# Interface edits in a minibinder against a Caudoviricetes N-acyltransferase

The target was an N-acyltransferase protein, or possibly one domain of it, from unclassified Caudoviricetes.

Target sequence: MTIYHGHQAHGKAVMSSIQSAFSPVTMQVISREENGELYGGVIYENYTGAGGSLLAHVAGFRKNWLNRDMLYIMFDYPFKQLGCRAVFLQVASNNEASLRFAKSLGFKEYVVLEDVFPDADMILLKMKREECRFLNVKPRTVFSRRTDDGKAESTEAARL

Starting minibinder: MSELFKKILEENDLDADPEDDEQMEETKILLEAIFTFMLGDVEVPIPKEGESNEEFLKRFDEFVEKYREELEKQ

In silico complex, binder last:
Amino acid sequence: MTIYHGHQAHGKAVMSSIQSAFSPVTMQVISREENGELYGGVIYENYTGAGGSLLAHVAGFRKNWLNRDMLYIMFDYPFKQLGCRAVFLQVASNNEASLRFAKSLGFKEYVVLEDVFPDADMILLKMKREECRFLNVKPRTVFSRRTDDGKAESTEAARL
Amino acid sequence: MSELFKKILEENDLDADPEDDEQMEETKILLEAIFTFMLGDVEVPIPKEGESNEEFLKRFDEFVEKYREELEKQ
Repeated sequence: MTIYHGHQAHGKAVMSSIQSAFSPVTMQVISREENGELYGGVIYENYTGAGGSLLAHVAGFRKNWLNRDMLYIMFDYPFKQLGCRAVFLQVASNNEASLRFAKSLGFKEYVVLEDVFPDADMILLKMKREECRFLNVKPRTVFSRRTDDGKAESTEAARL
Repeated sequence: MSELFKKILEENDLDADPEDDEQMEETKILLEAIFTFMLGDVEVPIPKEGESNEEFLKRFDEFVEKYREELEKQ
């Protein structure tokens, strides 16, 4: 098992990639590490409670950081475990690769906030729970499920 | 199916049995996401209306071979 929940060093790395700080009090992280190397992860913040929403930040540090289990858990956590009705992403308008990737996951452009970044607008993308294609994906690894009120438990290497 | 495509399927825990429609529906959405991230500026094949699972896998295999060099870089 190479997918972690709540790993603080991984959370710091993901948030540093967007020039921001990681706070374990207000943020959750799901991440993948192979052979001591962080492959990528997702930060979740601004959770508004069951029936609400949150903001996610996705960072891939290796081209091959995604697999079946990662795609399963990154959507199971906000939609199933936390009970969100929607997940949001922020992408700079000049980051075409990230926009293409977000849309390949099924996110749709929701609103454009002009002049948010020094040389670009911010595109806010949205996915509703009923639009998520990954909720019926069957993971190969057993994940511990939690109803999370803002705290995380790290899931270490595979238990089988 | 090419050895490269088989290897990528195995590395990402993906199955591609064209006789199993539920498995193939899952595999198609996983392939789209995984390869879109890996290749960035490349349009990844998605299923066409009326396309069989075998036809999709053949078309995806051709795509994998077309981008072999990019996919072997890590």

Nothing was measured in the laboratory: the structures were computed, and each effect was judged from a prediction model's assessment of the interface.

## Design 1: T36W

T36W, made in the starting sequence, gave a large predicted loss against that template, the running best. Thr36, in the binder's second helix, had rested against target Arg100, Phe101 and Ser104. With tryptophan, the binder could not be placed reliably, suggesting that the indole ring was too bulky for this site.

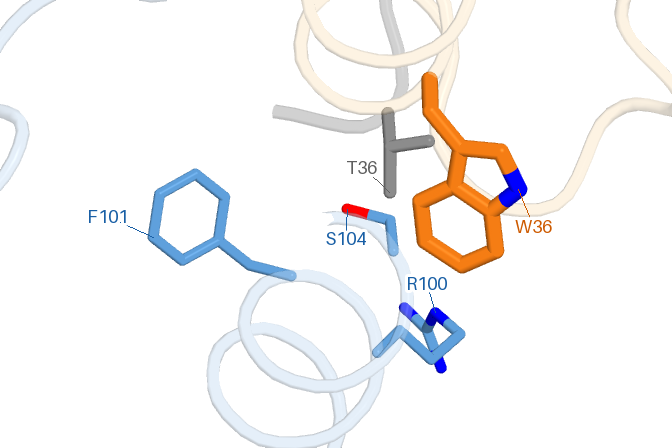
T36W beside target Arg100, Phe101 and Ser104, with the old side chain gray, the new one orange and target residues blue. These views use one predicted model apiece and draw its polar contacts as dashes; the text goes by what most predictions agree on, which may be fewer bonds.

## Design 2: D13E

D13E was predicted to be neutral, and the template was retained. Binder Asp13, in the loop after the first helix, lay against target Arg68 and Arg140 and hydrogen-bonded to both through its backbone. Glutamate kept the Arg68 bond and Arg140 packing, and remained near the like-charged target Asp69. The other contacts were apparently dispensable.

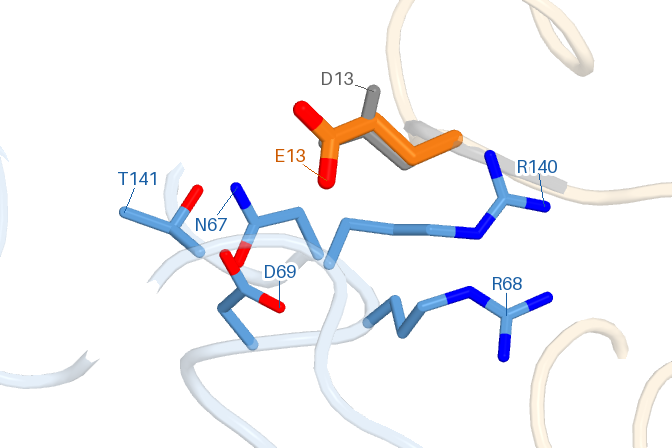
D13E with target Asn67, Arg68, Asp69, Arg140 and Thr141.

## Design 3: M38Y and G40T

With M38Y and G40T together, the modelled interface deteriorated sharply. At the end of the second helix, Tyr38 kept methionine's contact with target Lys63 and added Asn64. In the following loop, Thr40 only grazed target Arg100, to which the Gly40 backbone had hydrogen-bonded. Binder Asn12 and Asp13 also lost contacts with target Arg68, although Asp13 gained a salt bridge to Arg140. Neither edit could be blamed individually, and both were discarded.

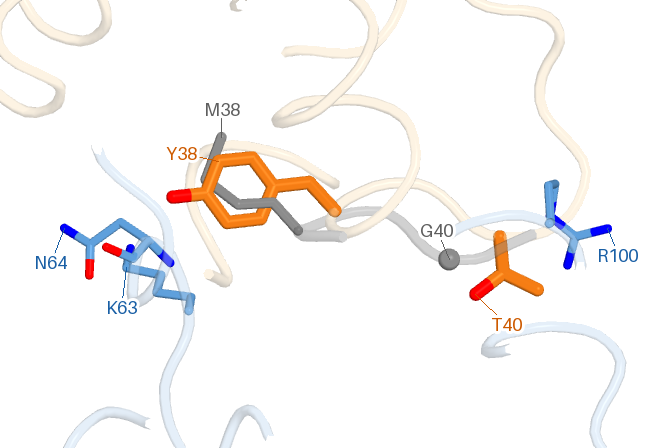
M38Y and G40T with target Lys63, Asn64 and Arg100.

## Design 4: A33R

A33R was far inferior to the template by the score. Ala33, in the second helix, had set its methyl group against target Leu71, whereas the variant had no dependable binding pose. A long, charged side chain probably could not fit against this hydrophobic surface.

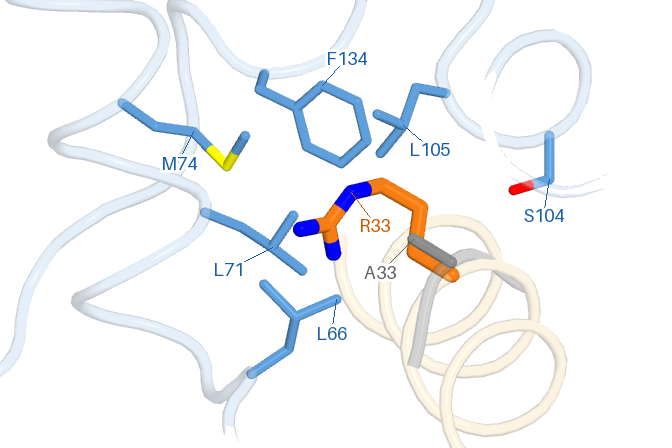
A33R laid onto the template's pose, with target Leu66, Leu71, Met74, Ser104, Leu105 and Phe134.

## Design 5: D15K

D15K made no appreciable difference to the prediction and was not adopted. The salt bridge from binder loop residue Asp15 to target Arg140 disappeared, leaving lysine in marginal contact with Arg68. Binder Asn12 also lost its backbone bond to Arg68. Tolerance of a charge reversal suggested that this salt bridge contributed little.

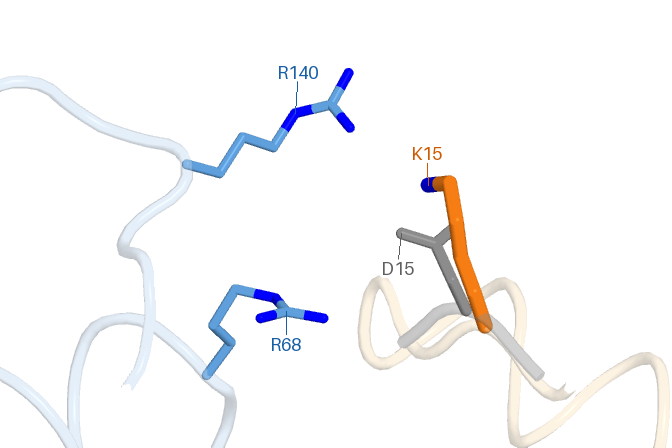
D15K with target Arg68 and Arg140.

## Design 6: E32R

E32R was predicted to be deleterious. Glu32, in the second helix, touched target Ser104 and formed a salt bridge with Arg133. Arginine preserved only the Ser104 contact. Replacing an attractive pair with like charges plausibly explained the loss, and glutamate was kept.

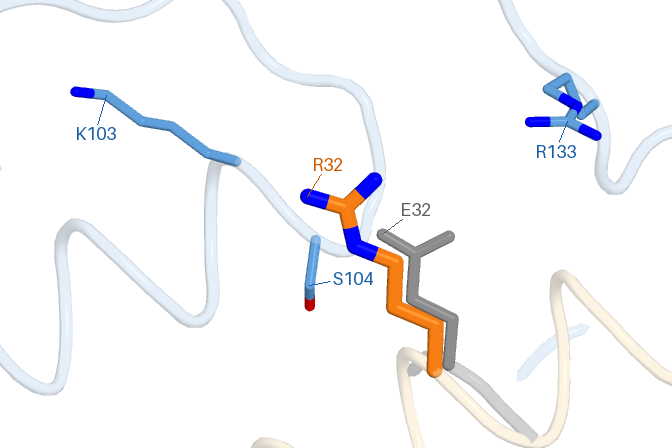
E32R with target Lys103, Ser104 and Arg133.

## Design 7: E26W

E26W produced a large predicted loss. From the second helix, Glu26 had formed a salt bridge with target Arg68, hydrogen-bonded to the Lys138 backbone and leaned on Val137. Tryptophan lay against Asn136 and Val137 but replaced neither polar interaction. Binder Asp13 gained a salt bridge to Arg140, while Glu32, Ala33 and Ile34 lost contacts with target Arg133, Leu71 and Leu66, respectively. Losing the carboxylate and adding bulk appeared to unseat the helix.

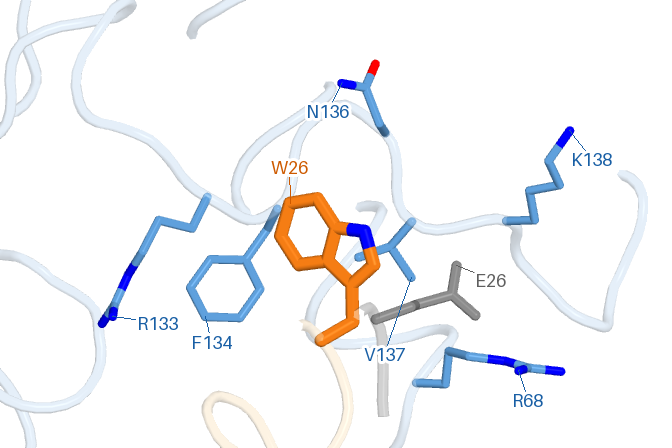
E26W with target Arg68, Arg133, Phe134, Asn136, Val137 and Lys138.

## Design 8: V42Y and K48E

V42Y and K48E together yielded a predicted gain, and this design became the template. Both lay in the loop after the binder's second helix. Val42 had only brushed target Arg100, and Tyr42, Lys48 and Glu48 made no persistent target contact. Binder Met38 newly reached target Asn64, but the contacts did not clearly explain the gain, and neither edit could be credited alone.

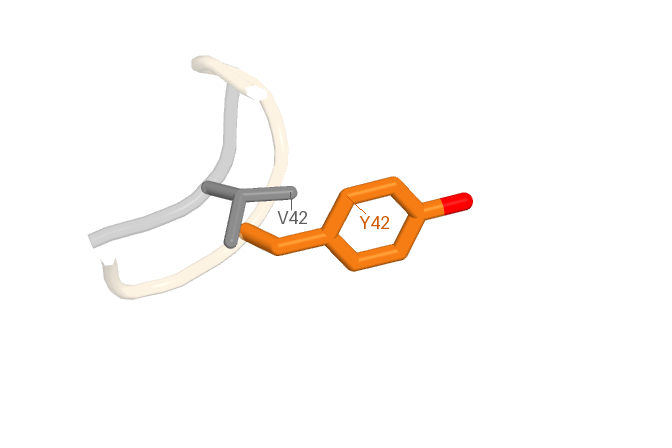
V42Y, with no target residue near enough to be drawn.

## Design 9: I29M

After I29M, the modelled interface deteriorated markedly. Both side chains at this second-helix position packed against target Arg133 and Phe134, although neighboring binder Leu30 lost contact with target Val137. Flexible methionine may have braced the helix less well than branched isoleucine, but the small contact change hardly accounted for so large an effect.

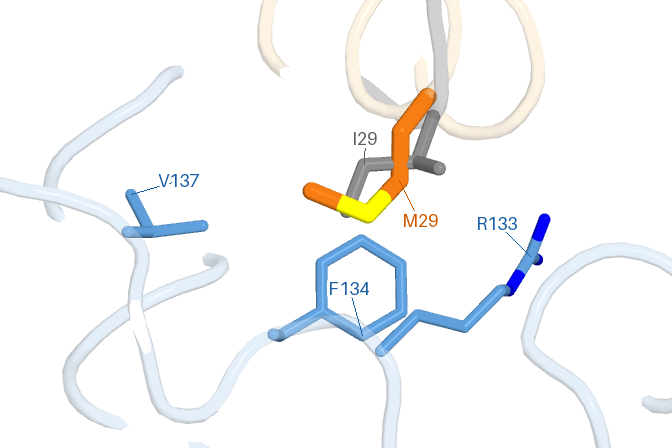
I29M with target Arg133, Phe134 and Val137.

## Design 10: G40P

G40P was superior by the score and was carried forward. Proline preserved the hydrogen bond from the binder backbone to target Arg100 and added no contact. Its ring restricts backbone rotation, so it may have held the loop in a suitable conformation. The threonine tried here in design 3, alongside M38Y, had not maintained that bond.

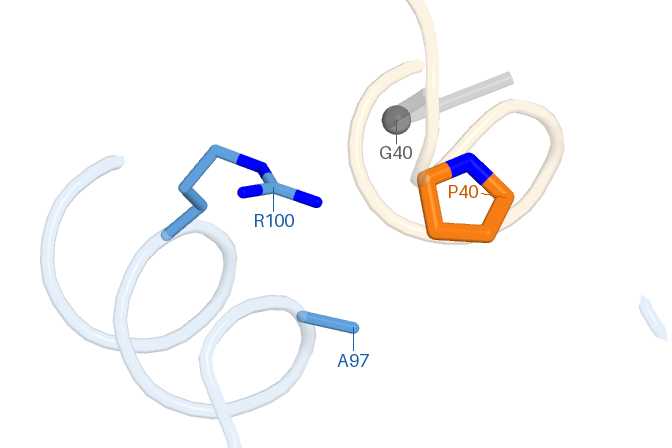
G40P with target Ala97 and Arg100.

## Design 11: L14K

L14K resulted in a predicted loss. Binder Leu14 had made only glancing contact with target Arg68, and lysine made no consistent target contact. However, flanking Asp13 lost its packing against Arg68 and moved away from Asp69, while Asp15 lost a salt bridge to Arg68 present in this template. Leucine may have supported the loop's shape, or the added positive charge may have been unfavorable near the arginine.

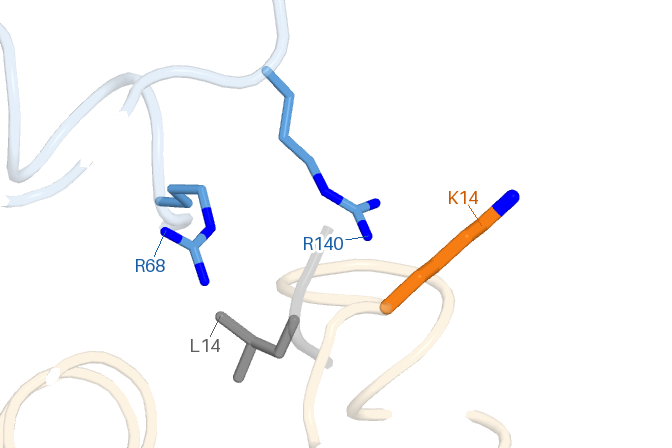
L14K with target Arg68 and Arg140.

## Design 12: L30F and Q74N

The combination of L30F and Q74N was predicted to be strongly deleterious. In the second helix, Phe30 met the same target residues as leucine: Arg68, Leu71, Phe134 and Val137. The binder's C-terminal residue only skimmed the target near Asn64 in either form. Elsewhere, binder Asp15 lost its Arg68 salt bridge, Glu26 its bond to the Lys138 backbone, and Ala33 its contact with Phe134. Crowding by the aromatic ring was a plausible cause, although the edits were not tested separately.

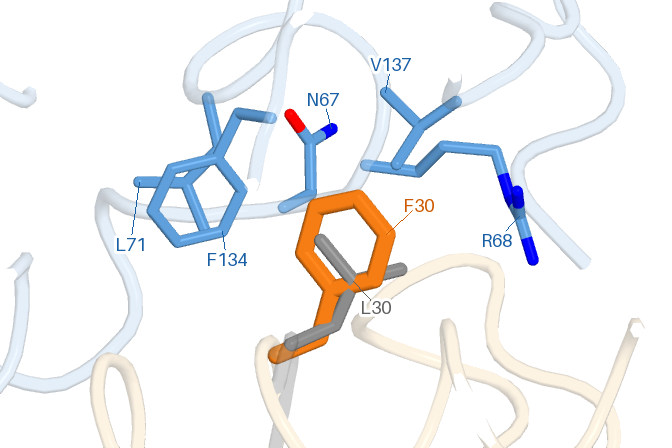
L30F with target Asn67, Arg68, Leu71, Phe134 and Val137.

## Design 13: A33L

A33L caused a large predicted loss. In the template, binder Ala33 fitted against target Leu71 and Phe134; with leucine, the arrangement of the complex became uncertain. Because a hydrophobic replacement had the same effect as arginine, limited space seemed a better explanation than charge alone.

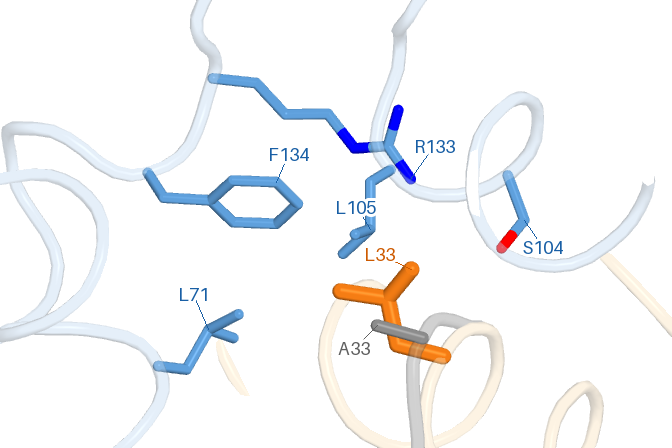
A33L with target Leu71, Ser104, Leu105, Arg133 and Phe134.

## Design 14: N12H

With N12H, the modelled interface improved, and the edit entered the template. At the end of the first helix, histidine retained asparagine's packing against target Asn67 and its backbone-to-backbone bond with Arg68. Binder Ile34 no longer touched Asn67. The imidazole ring may have fitted Asn67 better, but no new contact explained the gain.

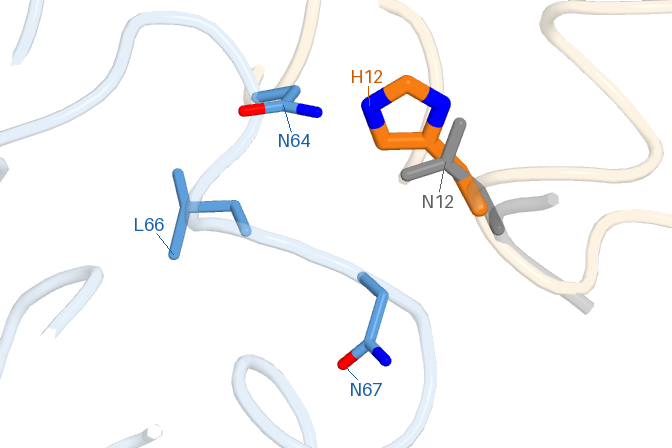
N12H with target Asn64, Leu66 and Asn67.

## Design 15: F37G

F37G was inferior by the score. Phe37, late in the second helix, nestled among target Gly60, Lys63, Trp65 and Phe101, whereas glycine scarcely reached Lys63 and Phe101. Binder Ile34 regained contact with Asn67, but Glu70, in the third helix, lost its backbone hydrogen bond to Lys63. Removing the ring probably left a hydrophobic site unfilled, and glycine may also have loosened the helix.

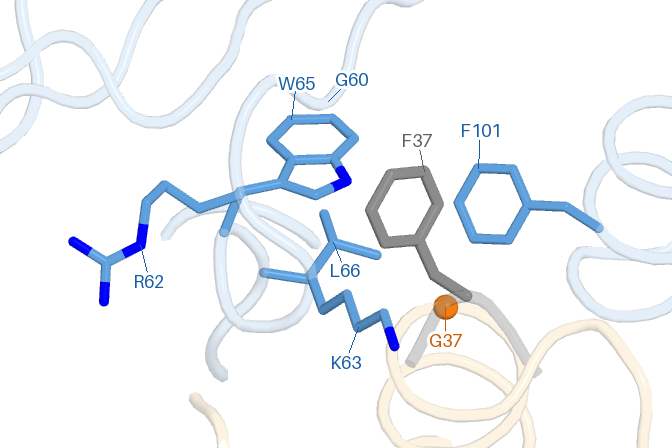
F37G with target Gly60, Arg62, Lys63, Trp65, Leu66 and Phe101.

## Design 16: F37Y

F37Y was predicted to be neutral, so phenylalanine stayed. Tyrosine reproduced its packing and added a hydrogen bond to the backbone of target Gly60. The aromatic ring appeared to be what mattered, with the new bond perhaps only offsetting the cost of removing the hydroxyl from water.

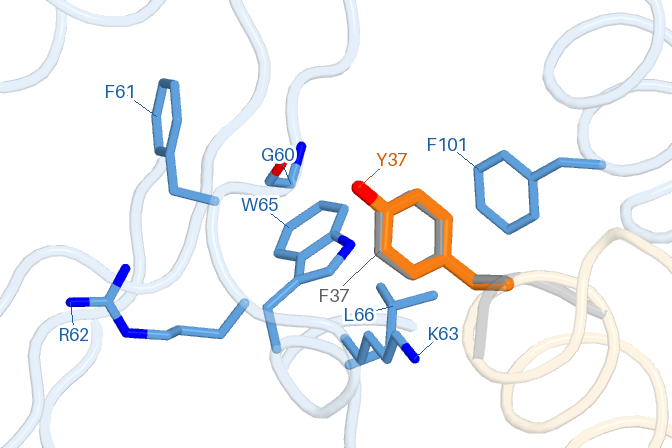
F37Y with target Gly60, Phe61, Arg62, Lys63, Trp65, Leu66 and Phe101.

## Final design

Design 14, carrying N12H, G40P, V42Y and K48E, was the best overall. Its interface was confidently modelled and far superior to the starting one by the score.

Final sequence: MSELFKKILEEHDLDADPEDDEQMEETKILLEAIFTFMLPDYEVPIPEEGESNEEFLKRFDEFVEKYREELEKQ

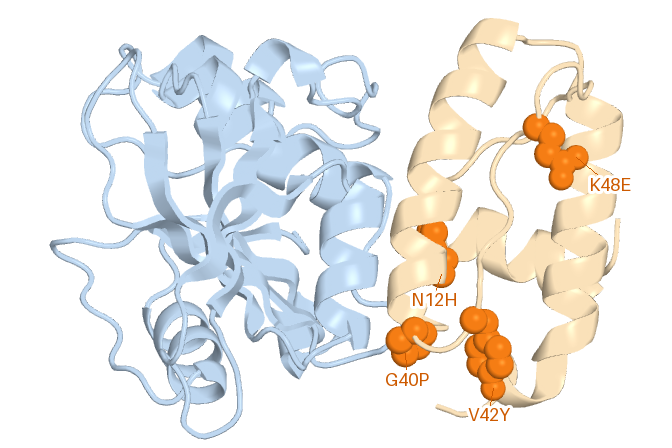
The final complex, with the target pale blue, the binder pale orange and side chains differing from the start as orange spheres.

## What the predictions favored

The binder's second helix carried the modelled interface, with Ile29, Leu30, Ala33 and Ile34 covering a hydrophobic surface that included target Leu66, Leu71 and Phe134. The predictions favored isoleucine over methionine at 29, alanine at 33, compact threonine at 36, and an aromatic ring at 37 against target Trp65 and Phe101. Leucine appeared preferable at 30, though that evidence came from a paired edit.

Around this core, they favored acidic side chains at binder positions 26 and 32, facing target Arg68 and Arg133. Histidine at 12 and proline at 40 were beneficial while preserving backbone bonds to target Arg68 and Arg100, and Tyr42 with Glu48 helped as a pair. Positions 13 and 15 tolerated the replacements tried. The changes to avoid were added bulk at 26, 33 or 36, positive charge at 14 or 32, and removal of the ring at 37.